The target is gamma-crystallin N from jawed vertebrates (Gnathostomata), and the sequence may cover only one domain of it.

Target sequence: MSQYSGKIIFYEGKCFTGRKLEVFGDCDNFQDKGFMNRVNSIRVETGAWICYDHPDFKGQQYILERGEYPDFHRWNGHNDHMGSCKPVRMHGERYRLELFEGCNFTGQCMEFCEDCPFLQGRGWNKNCVNACKVYGDGAWVLYEEPNYRGRMYIVERGDYRSFNDWQSQSANIQSVRRVVNYF

Starting minibinder: MSEFEEIMREFEESPALQADPRLRRLVRRFLIEAAEDEGGGTRAERIESMRHALRDARDLARRRLAQ

Predicted structure:
Amino acid sequence: MSQYSGKIIFYEGKCFTGRKLEVFGDCDNFQDKGFMNRVNSIRVETGAWICYDHPDFKGQQYILERGEYPDFHRWNGHNDHMGSCKPVRMHGERYRLELFEGCNFTGQCMEFCEDCPFLQGRGWNKNCVNACKVYGDGAWVLYEEPNYRGRMYIVERGDYRSFNDWQSQSANIQSVRRVVNYF
Amino acid sequence: MSEFEEIMREFEESPALQADPRLRRLVRRFLIEAAEDEGGGTRAERIESMRHALRDARDLARRRLAQ
Repeated sequence: MSQYSGKIIFYEGKCFTGRKLEVFGDCDNFQDKGFMNRVNSIRVETGAWICYDHPDFKGQQYILERGEYPDFHRWNGHNDHMGSCKPVRMHGERYRLELFEGCNFTGQCMEFCEDCPFLQGRGWNKNCVNACKVYGDGAWVLYEEPNYRGRMYIVERGDYRSFNDWQSQSANIQSVRRVVNYF
Repeated sequence: MSEFEEIMREFEESPALQADPRLRRLVRRFLIEAAEDEGGGTRAERIESMRHALRDARDLARRRLAQ
């Protein structure tokens, strides 16, 4: 199934009130569309989306899958700042992720084909992940805390030689899950 | 009994986990924190992740005993 189009709607007010901005692809600056960088509710109609609290795909990342988000706590945000977004690119449903203890794919490694709520429960001896590879067409979310909690980072097919490559400032990852709710 | 109580009983009664004290402590902490975390997911989602983590840990512990 091709995944090049989606639809996400941003609202100024909570519970889908106020002005709205409809987005169908990459949007690097909401203000360029006449919309302020304040968002208090979101509807994701199709696709999965990476949303950023600053323009140009910068700052805190949030993964939003199909559904309704009536306030910013629903996307695990701390404020109403949102400035850019882009769809997660998916070409299929095959999920394969490899995590590495060290940068440049060194040290302990572990492969995942399904969600893992607690990496140490699978024998990951440390709380750090310094590199990863995503082989299949499916995207993954890396979470800093167990049970899919804390800061999150989305990785797509390709090689990430260090945690900086997924825009993190630390190697602290303790759970991972698949991005599955596209349709 | 509740699904949480069932999970904790299964955890406590696992001979493989009893033989791996460090893994057992890590899993116990995870299970308790997941059971107490009402802000994150639905009850069903929390139960599913707890069962998943316990299954993974028991499988690992059993593999270590077999070596």

All the structures here are computer predictions, and each effect is calculated at the modelled binding interface rather than measured.

The first candidate takes binder Ser49 to Ile. This helix 4 serine rests against the target's Pro117 and hydrogen bonds to its Asn147. The predicted effect is negative, and the starting design remains the baseline. The variant cannot be placed reliably on the target, so its contacts are unknown. Isoleucine has no hydroxyl, and a plausible reading is that, with these neighbors, the extra hydrocarbon does not make up for the lost hydrogen bond.

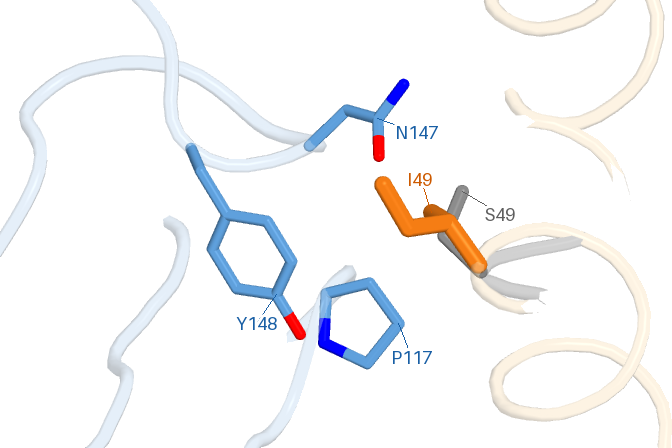
Ser49 to Ile, laid onto the earlier pose near target Pro117, Asn147 and Tyr148, with the old side chain in gray, the new one in orange and target residues in blue. Each close-up shows one of several predicted models, with close polar atoms joined by dashes; some don't hold up in repeat predictions, and the text doesn't count them.

Next is Phe30 to Leu, in binder helix 3. The phenylalanine ring lies against target Pro117, Phe118, Pro146 and Asn147, spanning two loop segments. Predicted affinity falls sharply, and the baseline stands. No dependable bound arrangement emerges. Leucine is hydrophobic too, but it probably lacks the broad, flat face that fits against proline rings and another aromatic.

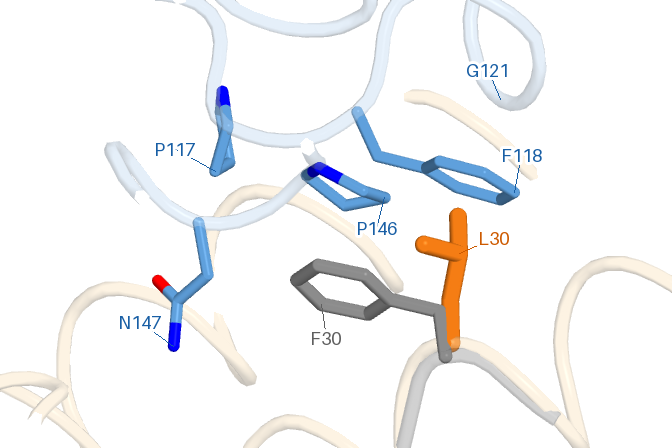
Phe30 to Leu, superimposed on the earlier pose, with target Pro117, Phe118, Gly121, Pro146 and Asn147.

The next candidate combines Ala34 to Val, Ser49 to Ile and His52 to Val. Ala34, in helix 3, only grazes target Asn147, while Ser49 has its Pro117 contact and Asn147 hydrogen bond. His52, in helix 4, leans on target Pro117 and hydrogen bonds to the backbone of Asp115. The modelled interaction gets stronger, and this becomes the baseline.

Val34 now sits against target Asn147, Ile49 reaches Pro117, Asn147 and Tyr148, and Val52 keeps the Pro117 contact. Elsewhere, binder Arg55 gains a salt bridge to target Glu114 and binder Leu60 meets Arg122, while binder Leu26 loses touch with Gln120. The branched side chains may form a snug nonpolar surface around the proline. Ile49 was unfavorable alone, so its value seems to depend on its neighbors, though no single mutation can take the credit.

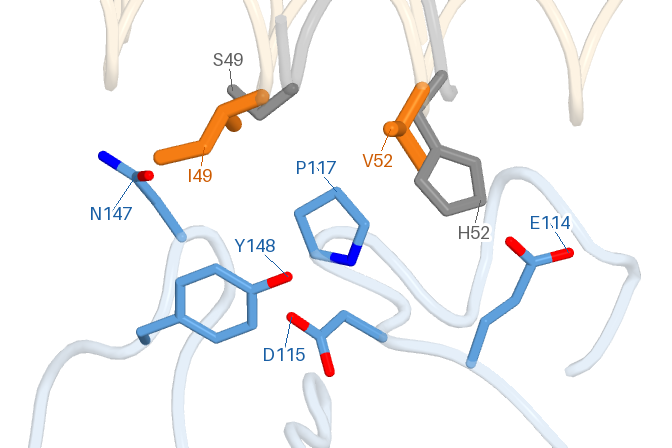
Ser49 to Ile and His52 to Val, with target Glu114, Asp115, Pro117, Asn147 and Tyr148.

Then comes Gly41 to Gln, at a binder loop position with no lasting contact to the target. This is computed to be favorable and is carried forward. The glutamine hydrogen bonds to target Asn147, and so does binder Asp37. The backbone of binder Gly39 also bonds to target Arg149, and Leu60 extends its contact to target Gly123. Amides pair well with each other, and replacing a flexible glycine may also steady the loop against this polar edge of the site.

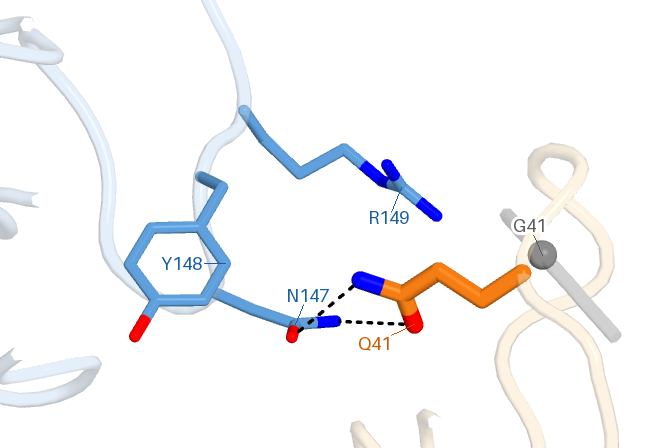
Gly41 to Gln, with target Asn147, Tyr148 and Arg149.

Another candidate changes Phe30 to Tyr, at the ring that spans target Pro117, Phe118, Pro146 and Asn147. The predicted effect is strongly negative, so Phe30 stays. The binder's position on the target becomes uncertain. Tyrosine adds only a hydroxyl, which suggests that the tip of the ring has no spare room, or no partner for a polar group.

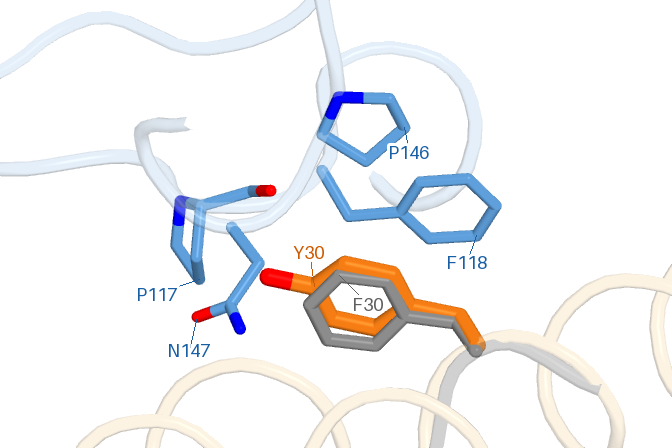
Phe30 to Tyr, overlaid on the earlier pose, with target Pro117, Phe118, Pro146 and Asn147.

Glu12 to Asp shortens an acidic side chain in binder helix 1 that does not engage the target. Predicted affinity is essentially unchanged, and the mutation is not kept. The aspartate also stays clear of the target, so little effect is what you would expect.

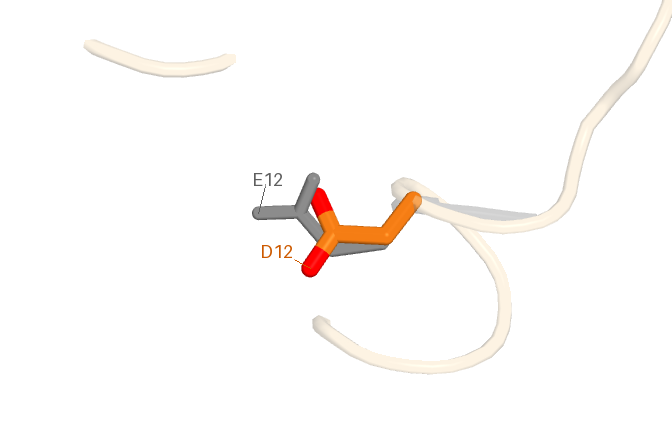
Glu12 to Asp, with no target residue near enough to draw.

Glu12 to Asp appears again, now with Glu48 to Arg and Leu65 to Ala, both in helix 4. None of the original residues holds a consistent contact with the target. Predicted affinity rises, and all three mutations enter the baseline. Asp12 and Ala65 remain off the interface, and Arg48 just brushes target Asp115. Swapping a negative charge for a positive one near the target's acidic Glu114 and Asp115 could help. Still, the contacts explain little, and Arg48 is never tested alone.

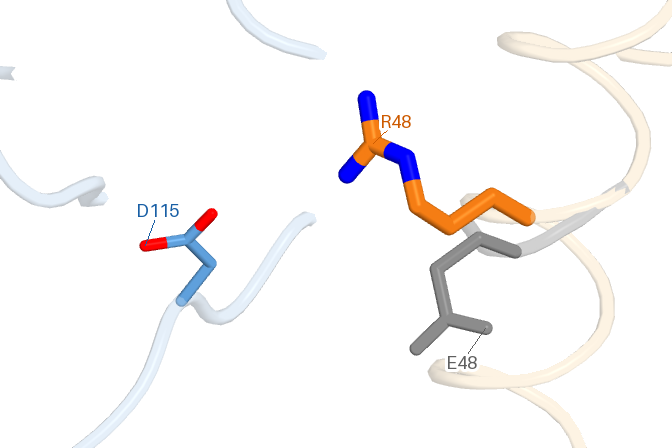
Glu48 to Arg, with target Asp115.

The following candidate has Leu26 to His, Val34 to Thr and Leu60 to Phe. On helix 3, Leu26 contacts target Phe118 and Val34 contacts Asn147. On helix 4, Leu60 lies over target Arg122 and Gly123. The computed effect is about neutral, leaving the baseline as it is. His26 and Phe60 keep the same partners, while Thr34 only skims Asn147. These positions seem more forgiving than position 30, although a gain at one could be masking a loss at another.

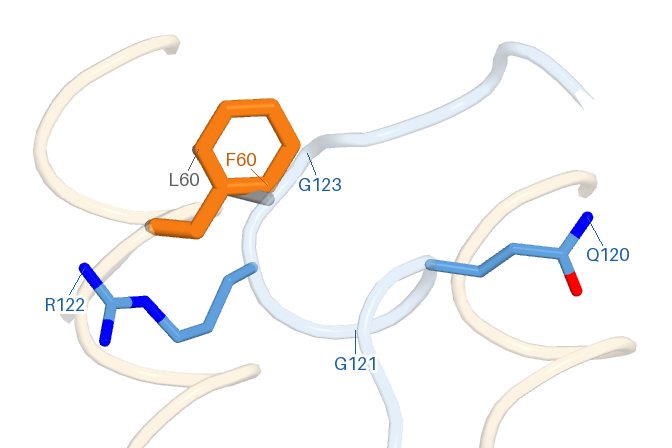
Leu60 to Phe, with target Gln120, Gly121, Arg122 and Gly123.

Now take Leu23 to Tyr, Arg55 to Glu and Ala57 to Ile. Leu23, in helix 3, makes glancing contact with target Gln120 and Gly121. In helix 4, Arg55 forms the salt bridge to target Glu114, and Ala57 grazes Gly121. The modelled interaction gets much weaker, and the set is dropped.

Tyr23 rests on target Gln120 and hydrogen bonds to its backbone, and Ile57 settles against Gly121. Binder Asp56 even gains a salt bridge to target Arg122, whose backbone bonds to binder Arg63. Glu55, however, has no partner. The charge reversal is a likely culprit, since it trades a salt bridge for an acid near the target's own acids, but the bulkier residues may contribute. New contacts do not guarantee a better prediction.

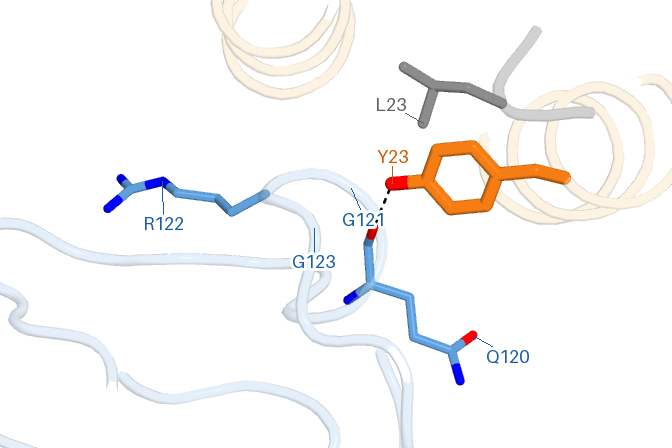
Leu23 to Tyr, with target Gln120, Gly121, Arg122 and Gly123.

Val27 to Asn, Phe30 to Thr and Arg64 to Tyr are tried together. Val27, in helix 3, lightly touches target Phe118 and Gly121, and Phe30 bridges the two proline-bearing segments. Arg64, late in helix 4, brushes target Gly123 and Asn125. The result is computed to be unfavorable, so the baseline holds. Asn27 sits against Phe118, and Tyr64 is as marginal as the arginine was. Thr30 retains only Phe118, giving up Pro117, Pro146 and Asn147, which probably accounts for much of the decline. The contacts do not show why this set fares less badly than Leu or Tyr at position 30.

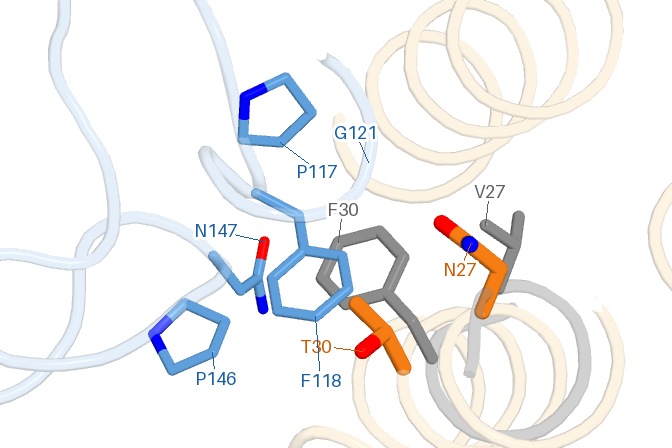
Phe30 to Thr and Val27 to Asn, with target Pro117, Phe118, Gly121, Pro146 and Asn147.

The next set is Glu6 to Arg and Arg9 to Gln in binder helix 1, plus Ser14 to Asp in the loop after it. None of these residues has a regular partner on the target. Predicted affinity stays about level, and nothing is adopted. The replacements make no persistent contacts either, so this part of the binder appears to matter little to the interface.

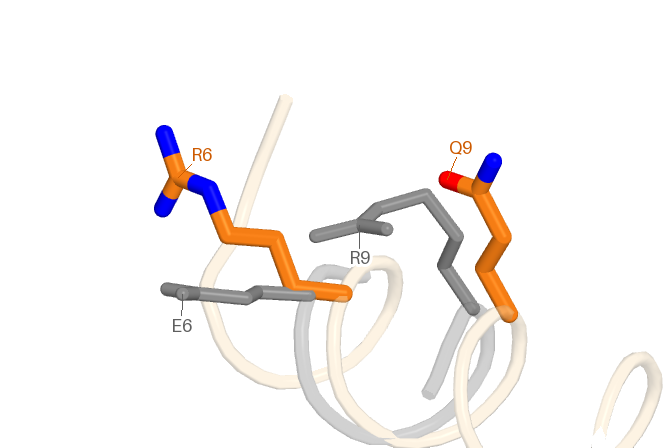
Glu6 to Arg and Arg9 to Gln, with no target residue within drawing range.

Another candidate carries Gln41 to Ala, Arg55 to Lys and Arg64 to Phe. Gln41 hydrogen bonds to target Asn147, Arg55 pairs with Glu114, and Arg64 skims Gly123 and Asn125. Predicted affinity falls a long way, and the baseline is retained. None of the new side chains stays in contact with the target. Alanine cannot make the amide's hydrogen bond, and lysine, though positive, may lack the reach and forked geometry that arginine offers a carboxylate. Both losses could matter, and their shares cannot be separated.

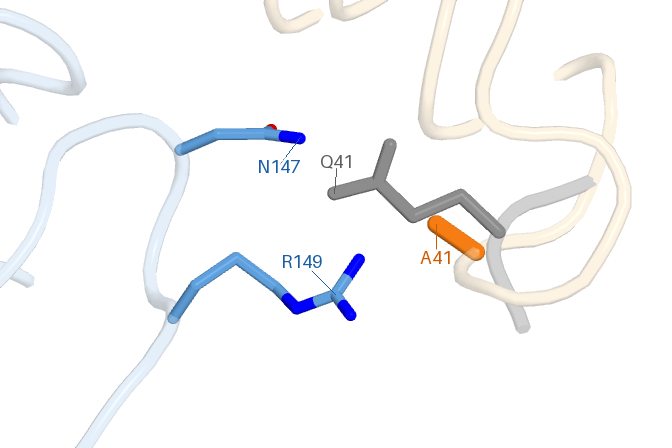
Gln41 to Ala, with target Asn147 and Arg149.

Ile49 to Ala, Asp56 to Lys and Arg64 to Tyr all fall in binder helix 4. In the baseline, Ile49 contacts target Pro117 and Tyr148, Asp56 lies against Arg122, and Arg64 is at the fringe near Gly123 and Asn125. This is computed to be highly unfavorable and is discarded. The prediction gives no trustworthy binding orientation. Alanine would remove much of the nonpolar surface beside the proline, and lysine would put a positive charge next to the target's arginine, so either could be responsible.

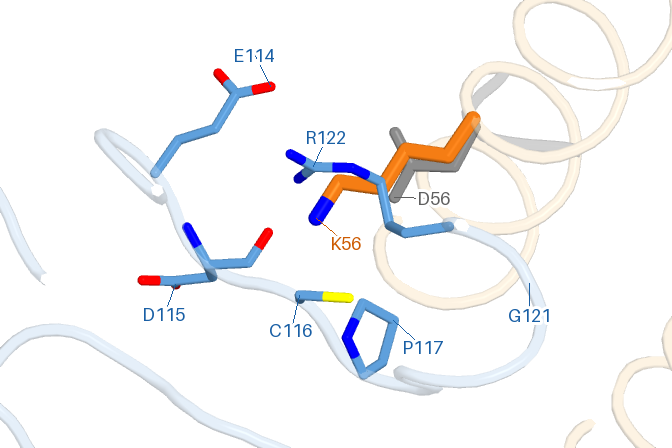
Asp56 to Lys, laid onto the earlier pose, with target Glu114, Asp115, Cys116, Pro117, Gly121 and Arg122.

Also on helix 4, a candidate tries Ala53 to Ile, Leu60 to Gln and Arg64 to Leu. Ala53 only just reaches target Pro117, Leu60 covers Arg122 and Gly123, and Arg64 grazes Gly123 and Asn125. The modelled interaction gets weaker, so these are not kept. Ile53 presses on Pro117, Gln60 keeps the leucine's partners, and Leu64 drifts out of contact. The contacts give no clear cause. Isoleucine may crowd the proline, or glutamine may suit the nonpolar stem of Arg122 less well than leucine does.

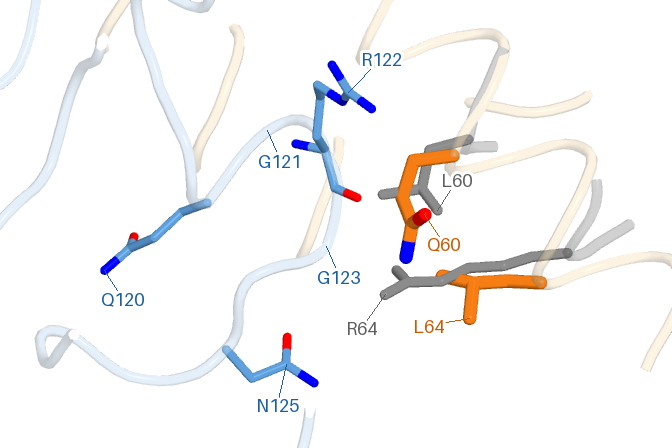
Leu60 to Gln and Arg64 to Leu, with target Gln120, Gly121, Arg122, Gly123 and Asn125.

Ala53 to Trp is tested alone, replacing the methyl group that lightly touches target Pro117. The predicted effect is negative by a wide margin, and Ala53 remains. The complex no longer has a well-defined arrangement. The small gap beside the proline probably cannot hold an indole ring, which would also fit with crowding by Ile53.

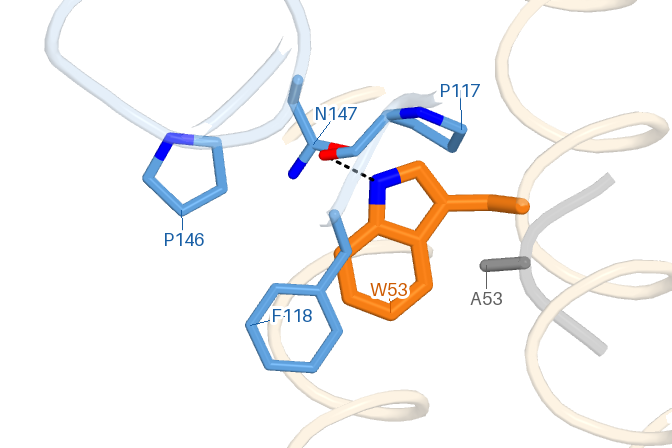
Ala53 to Trp, with target Pro117, Phe118, Pro146 and Asn147.

Phe30 to Leu is then combined with Arg55 to Pro and Ala57 to Pro. Phe30 contacts target Pro117, Phe118, Pro146 and Asn147, Arg55 bridges to Glu114, and Ala57 brushes Gly121. Predicted affinity falls steeply, and the baseline is unchanged. No reliable placement is found. Leu30 was already very unfavorable in the starting design, the salt bridge cannot form, and prolines in mid-helix are likely to disrupt helix 4 because they cannot donate backbone hydrogen bonds.

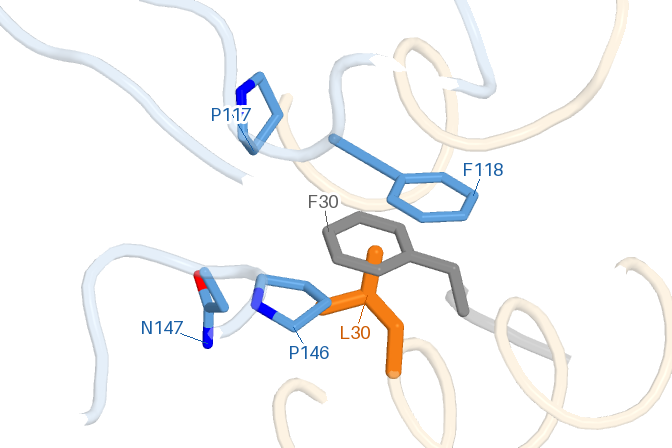
Phe30 to Leu, with target Pro117, Phe118, Pro146 and Asn147.

The best design overall carries Glu12 to Asp, Ala34 to Val, Gly41 to Gln, Glu48 to Arg, Ser49 to Ile, His52 to Val and Leu65 to Ala. Its predicted binding is far stronger than the starting design's, and its interface is modelled with confidence.

Final sequence: MSEFEEIMREFDESPALQADPRLRRLVRRFLIEVAEDEGGQTRAERIRIMRVALRDARDLARRRAAQ

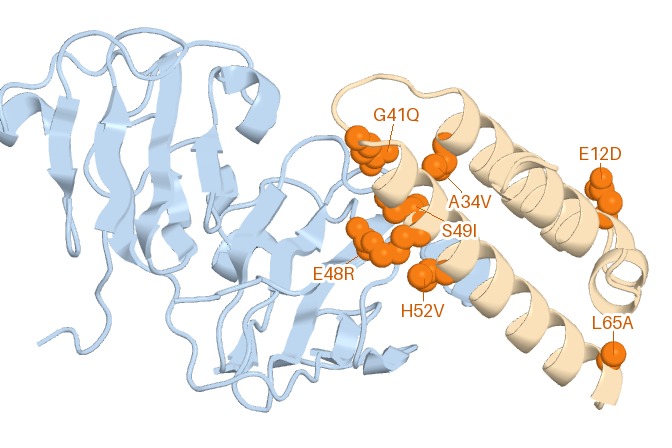
The whole final complex, with the target in pale blue, the binder in pale orange and side chains that differ from the start as orange spheres.

For this target, the predictions favor a close nonpolar fit around Pro117 and Phe118, with polar partners at the edges. Binder Phe30 is the centerpiece. Ile49 and Val52 flank the proline and Val34 meets target Asn147, and these three are supported as a group. Position 53 seems best left small. Leu26 against target Phe118 and Leu60 against Arg122 and Gly123 complete the packing, and appear to have some latitude.

At the edges, the predictions favor binder Gln41 for a hydrogen bond to target Asn147, Asp37 for a salt bridge to Arg149, and Arg55 for one to Glu114. Asp56 beside target Arg122 and Arg48 near Asp115 suit the local charges, though neither is tested alone. The changes tried in helix 1 make little apparent difference. The clearest things to avoid are replacing Phe30, even with Leu or Tyr, and putting a large ring at position 53. On the evidence of combined mutations, the predictions also disfavor losing Arg55 or Gln41, shrinking Ile49, placing a positive charge at position 56, and introducing prolines into helix 4.